A glutamine at the end of a helix marked the site on the Streptomyces tail assembly chaperone where a nanobody (VHH) was modelled, with the binder's CDR2 gathered around it. All structures and binding outcomes here were predicted by computation, and none came from an assay.

Target sequence: MAILDFKALLAEAEKAPALELKGLKGETIKLRRFENLPGADFKSVLKYIDIIQSEKVSEEGKIDAMDKCLVAAADKKDGLRDALDKLPMSARNQVFTAWMEEGEAGNS

Starting nanobody: QLQLVESGGGLVQAGGSMRLSCAASGTISGYLMGWHRQAPGKQRELVAKILALFPKYDDSVKGRFTISRDNTKNTVYLQMNSLKVEDTAVYYCAATFLFSLGASYWGQGTQVTVSS

In silico complex, binder last:
Amino acid sequence: MAILDFKALLAEAEKAPALELKGLKGETIKLRRFENLPGADFKSVLKYIDIIQSEKVSEEGKIDAMDKCLVAAADKKDGLRDALDKLPMSARNQVFTAWMEEGEAGNS
Amino acid sequence: QLQLVESGGGLVQAGGSMRLSCAASGTISGYLMGWHRQAPGKQRELVAKILALFPKYDDSVKGRFTISRDNTKNTVYLQMNSLKVEDTAVYYCAATFLFSLGASYWGQGTQVTVSS
Repeated sequence: MAILDFKALLAEAEKAPALELKGLKGETIKLRRFENLPGADFKSVLKYIDIIQSEKVSEEGKIDAMDKCLVAAADKKDGLRDALDKLPMSARNQVFTAWMEEGEAGNS
Repeated sequence: QLQLVESGGGLVQAGGSMRLSCAASGTISGYLMGWHRQAPGKQRELVAKILALFPKYDDSVKGRFTISRDNTKNTVYLQMNSLKVEDTAVYYCAATFLFSLGASYWGQGTQVTVSS
């Protein structure tokens, strides 16, 4: 209790609820909740959320930022990036919406 | 088609507080929800918006207003504190579906009047 073990903290984070995706090669990709992201990934998500909410960014720029949020949240970033590159915008938006809903459900 | 209905407006003295509600006819998950206002003779301006857990505010209301959402009730709130006469306006709830190229739904508005 007096000592915080980084390995134990990481293990707890990996147990946390996440949105699970089946990748194009059949692998499981986890989109982690905001509170369970590594610090570097959390910073990336904050940056891209700011872009999505900006009045100054084009629709294409916002869609690109949405994809990058997903990649930052993913445990298997290359697999997700490859899948997003091949999926139509409607499917990519469905993934983003599901990830947002997962985070909102945990927040109540 | 998402319908939005605002409520909670009225008359309040300067320095007072008021909470607006925006009830949606369906799920608001996946929407960028926001509050805008329009004072007489002025253009409609953004007050606050929220995507998931991430609010953003116009500089004129930062620290005084708080936007929140309750997805189980399909409702968005605007808590307005330390109200000023300059906050007098019709307040509109708006919902933008992130995917749909800027398609937005608007409520009919609720009047907020701040008296000195």

Numbering runs sequentially along each chain, not by an antibody scheme. The glutamine, target Q53, met binder K49, L51, F54 and K56. In CDR3, binder L98 rested against target I52 and M66, and binder F99 against target M89 and N93. Each variant carried substitutions in the binder and was compared with the template, the best design up to that point.

P55Y, in CDR2, scored below the starting design. The proline had made no lasting contact with the target, and the variant could not be placed reliably. Proline restricts the backbone, so it may have helped shape the loop.

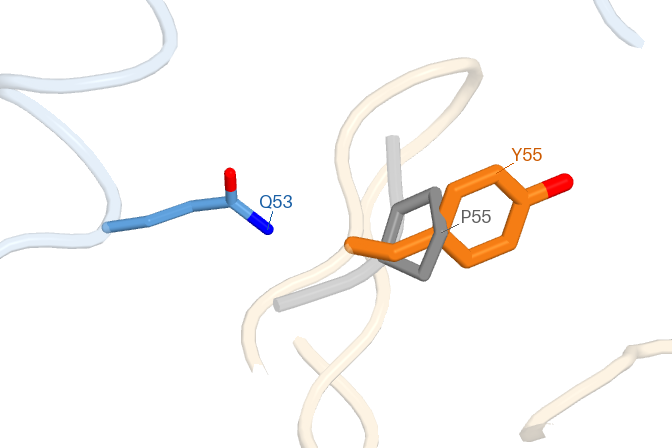
P55Y near target Q53, with the variant laid onto the earlier pose and, as in all close-ups, the old side chain gray, the new one orange and target residues blue. Throughout, dashed lines are the polar contacts of just the one model drawn; the description keeps to bonds found in a majority of the models.

A52G in CDR2 and F99Y in CDR3, made together, were favored by the calculation and entered the template. Glycine largely gave up the alanine's contact with target M100 and E104. Where the phenylalanine had touched M89 and N93, the tyrosine lay against target I63, M66, D67, R92, N93 and F96, and hydrogen-bonded to the side chain and backbone of D67. Its hydroxyl plausibly anchored the ring there, although neither substitution was tested alone.

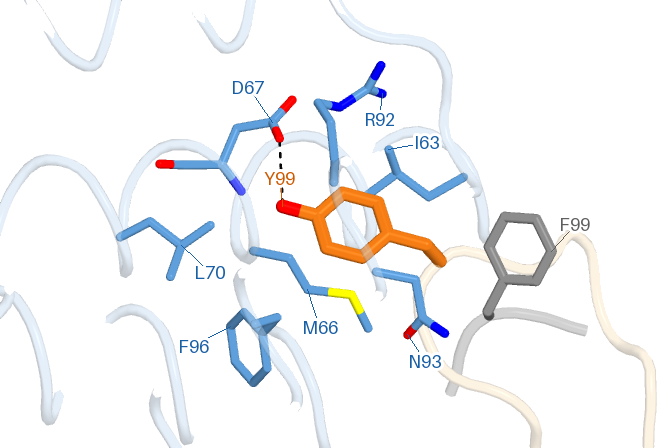
F99Y among target I63, M66, D67, L70, R92, N93 and F96.

With Y99W, predicted affinity fell sharply. No dependable binding arrangement emerged to replace the tyrosine's broad CDR3 contact. Tryptophan is bulkier and lacks the hydroxyl, so it probably could not reproduce the fit beside target D67.

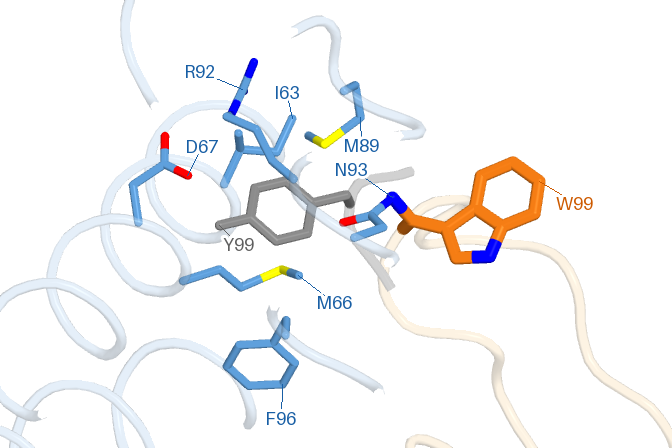
Y99W with target I63, M66, D67, M89, R92, N93 and F96.

The CDR3 substitution L101S had a negative predicted effect. Leucine had leaned on target E59 and I63, whereas serine only grazed E59, and binder L98 lost contact with target F96. A small polar side chain seemed a poor cover for this stretch of helix.

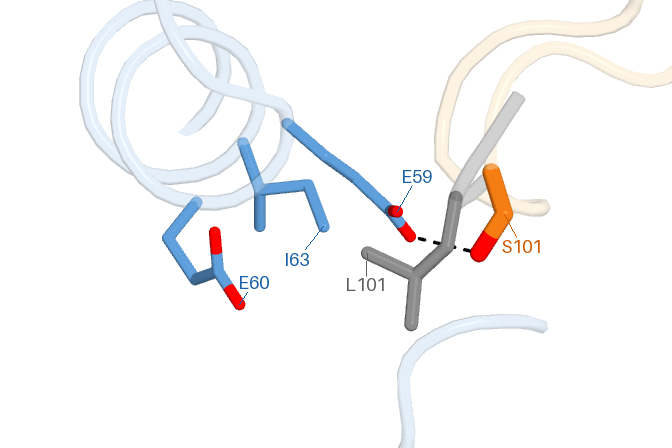
L101S beside target E59, E60 and I63.

A variant combining G30H in CDR1 with I50T in CDR2 scored far below the template. The glycine had only brushed target N93 and T97, and the isoleucine target Q53. The variant's placement was too uncertain to interpret, and the loss could not be assigned to either substitution.

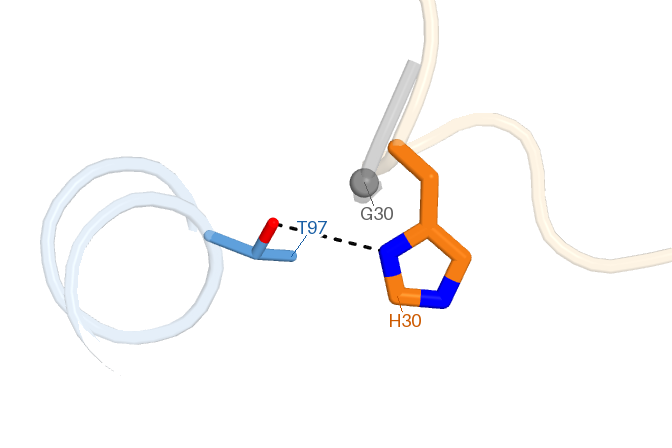
G30H next to target T97.

The calculation strongly disfavored F54L, in CDR2. The phenylalanine had nestled against target F34, L46 and I49 while its backbone hydrogen-bonded to Q53, but with leucine the model found no convincing complex. This nonpolar patch may need the reach and flat face of an aromatic ring.

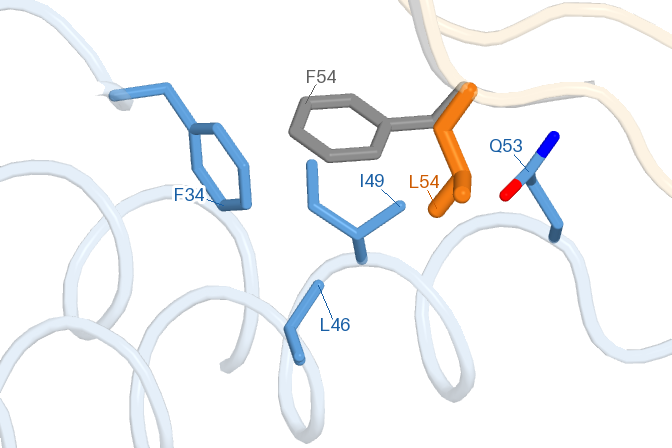
F54L laid onto the earlier pose, with target F34, L46, I49 and Q53.

Predicted affinity rose with L53R, also in CDR2, and the substitution was carried forward. The leucine had rested on target E104. Arginine instead lay along target F34 and formed a salt bridge with E35, though binder L101 lost touch with target E59. A long aliphatic stem with a positive tip appeared well suited to these adjacent aromatic and acidic loop residues.

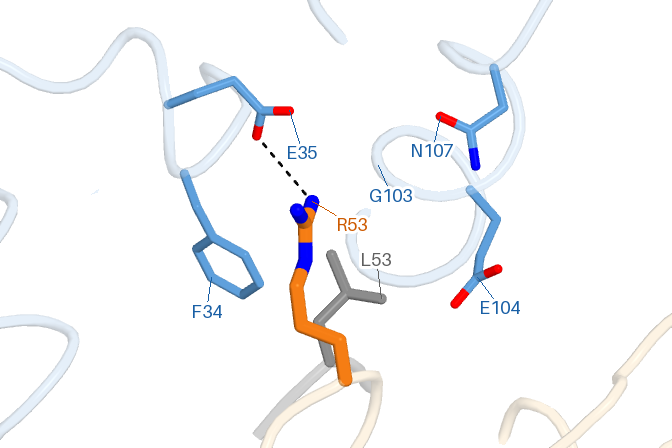
L53R with target F34, E35, G103, E104 and N107.

L98A, in CDR3, had a large negative predicted effect. Alanine still met target M66 and F96, as leucine had, but hydrogen bonds vanished between binder S29 and target E101 and between binder Y99 and the target M66 backbone. The leucine's bulk probably filled this hydrophobic spot and steadied the surrounding contacts.

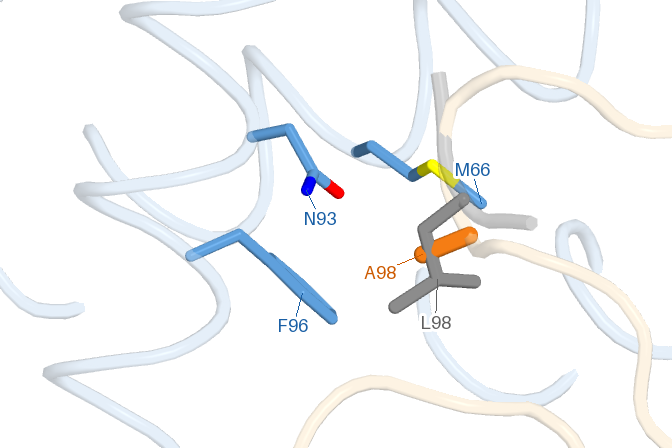
L98A facing target M66, N93 and F96.

I50V, in CDR2, scored about level with the template and was not adopted. Both isoleucine and valine made only glancing contact with target Q53, consistent with a methyl group that mattered little to the interface.

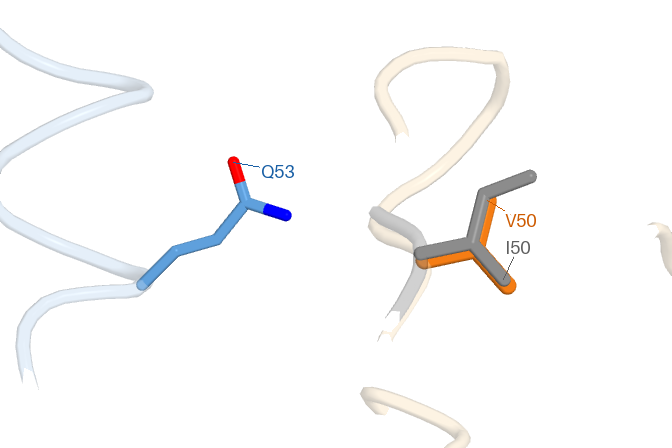
I50V near target Q53.

The predicted effect of G102E, in CDR3, was positive, and this variant became the template. Glycine had skimmed target E59, and glutamate had no persistent partner, so its own contacts did not explain the gain. Elsewhere, binder L101 settled against target E59 and E60, the backbone of binder G30 hydrogen-bonded to target N93, and binder F54 left target L46. The benefit may have come indirectly, through loop conformation.

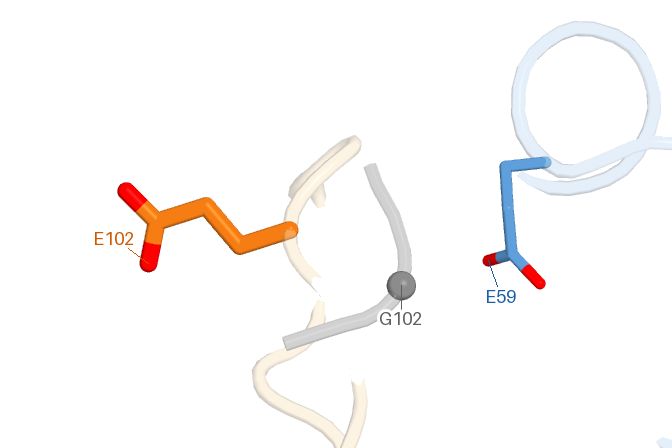
G102E near target E59.

Pairing F54Y in CDR2 with Y99Q in CDR3 made predicted affinity fall steeply. Y54 kept the phenylalanine's contacts and added target L46. Q99 retained only target I63, losing the hydrogen bonds to M66 and D67, and the salt bridge from binder R53 to target E35 also disappeared. The contacts pointed to the missing ring at 99 as the likelier cause, but the substitutions were not separated.

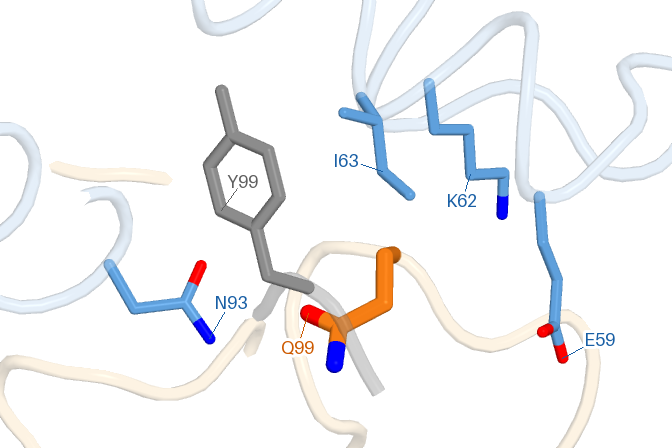
Y99Q with target E59, K62, I63 and N93, the old binder laid onto the new pose.

G30I, in CDR1, was heavily disfavored by the calculation. Isoleucine pressed against target T97, but the glycine's backbone hydrogen bond to target N93 was gone. Having no side chain may be what let the loop approach this helix closely, which would also fit the earlier variant containing G30H.

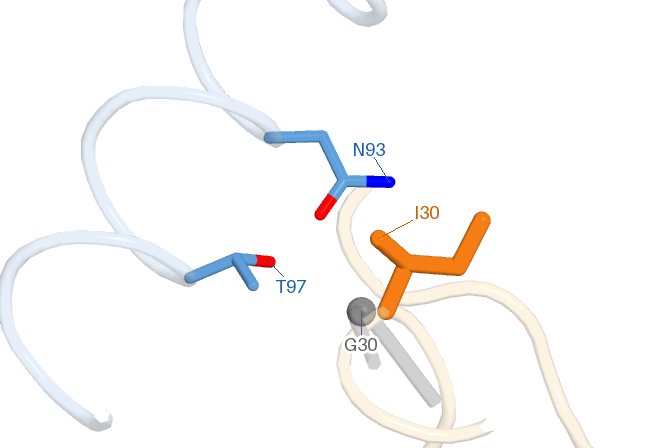
G30I beside target N93 and T97.

The CDR1 variant L32V scored below the template. Leucine had lightly touched target I52 and Q53, and valine brushed only Q53. Binder L51 gained a backbone hydrogen bond to Q53, while binder G30 lost its bond to target N93. With so little direct contact, the leucine may have served mainly to support the loops.

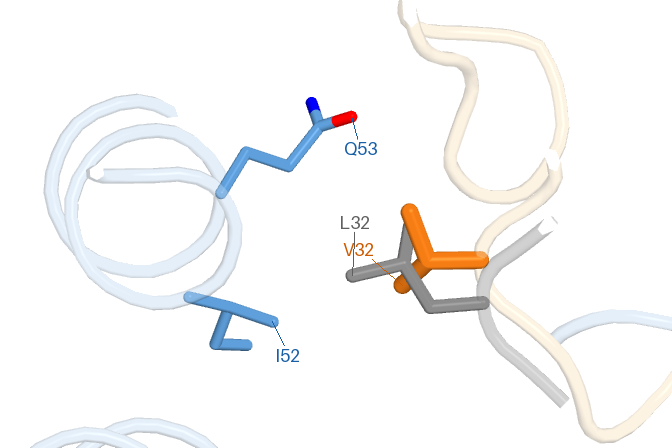
L32V with target I52 and Q53.

L101S was tried again, now on the template carrying R53 and E102, and predicted affinity fell. The leucine's packing against target E59, E60 and I63 gave way to faint contact with E59 and K62. CDR1 also lost its hydrogen bonds to target N93 and E101, and a new one from the binder R53 backbone to target E104 evidently did not compensate.

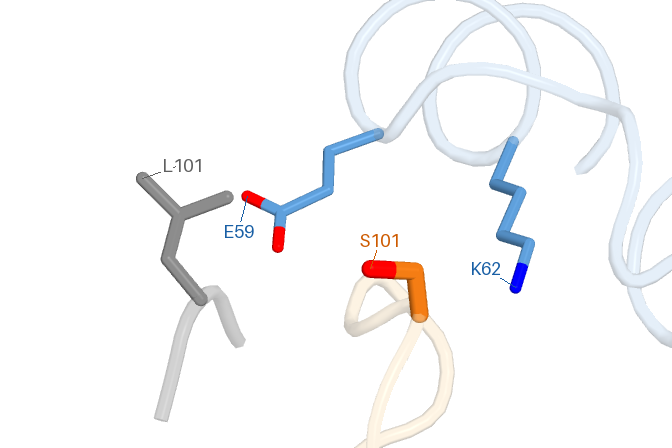
L101S with target E59 and K62, the old binder laid onto the new pose.

Together, G30N in CDR1 and Y99K in CDR3 had a strongly negative predicted effect. Asparagine just reached target T97, and the backbone bond to N93 was lost. Lysine lay against target E59 and I63 and, despite its charge, formed no salt bridge with the tyrosine's former partner D67. Binder K49 also lost its salt bridge to target E55. Either substitution could have been responsible, since both positions had been sensitive on their own.

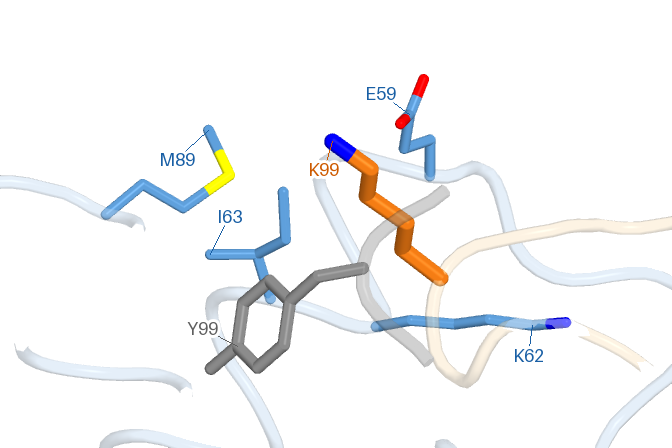
Y99K with target E59, K62, I63 and M89, the old binder laid onto the new pose.

The CDR2 pair L51V and K56N scored far below the template. Valine kept target I49 and Q53 but no longer reached I52 or F96, and asparagine scarcely met Q53, against which the lysine had rested. Backbone hydrogen bonds from binder G30 and L98 to target N93 were lost too. The shorter side chains probably loosened the fit around Q53, though their separate shares remained unknown.

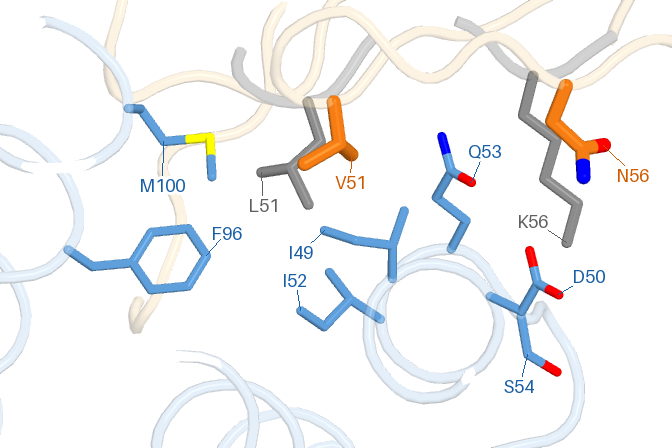
L51V and K56N with target I49, D50, I52, Q53, S54, F96 and M100.

The best design overall carried A52G, L53R, F99Y and G102E. It scored far above the starting nanobody, and its interface was predicted with moderate confidence.

Final sequence: QLQLVESGGGLVQAGGSMRLSCAASGTISGYLMGWHRQAPGKQRELVAKILGRFPKYDDSVKGRFTISRDNTKNTVYLQMNSLKVEDTAVYYCAATFLYSLEASYWGQGTQVTVSS

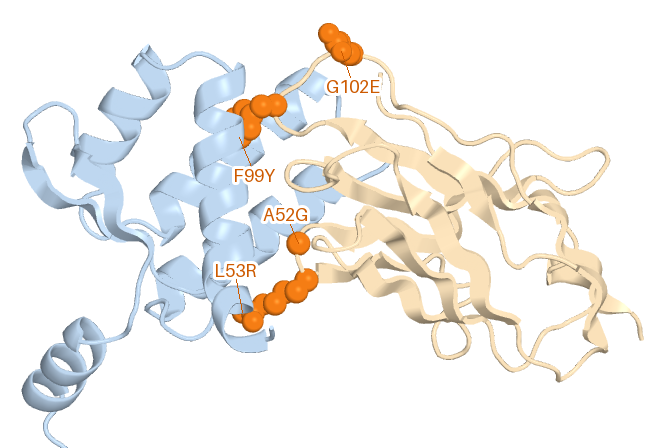
The whole final complex, with the target pale blue, the binder pale orange and the side chains that differ from the start as orange spheres.

Against this target, the predictions favored a CDR3 with tyrosine at 99, its ring among target I63, M66 and F96 and its hydroxyl available to D67. They favored leucines nearby, at 98 against target M66 and F96 and at 101 along target E59, E60 and I63. Glutamate was preferred to glycine at 102, without a direct partner. In CDR2, the preferred pattern was an aromatic ring at 54 against target F34 and I49, arginine at 53 for target E35, and long side chains at 51 and 56 around target Q53, with binder K49 paired to target E55. In CDR1, glycine was favored at 30, where the backbone bonded to target N93.

The calculations argued against shrinking L32, F54, L98 or L101, adding bulk at 30, exchanging P55 for tyrosine, or putting tryptophan at 99. Glutamine or lysine at 99 and shorter residues at 51 and 56 also looked best avoided, though that evidence came only from paired substitutions.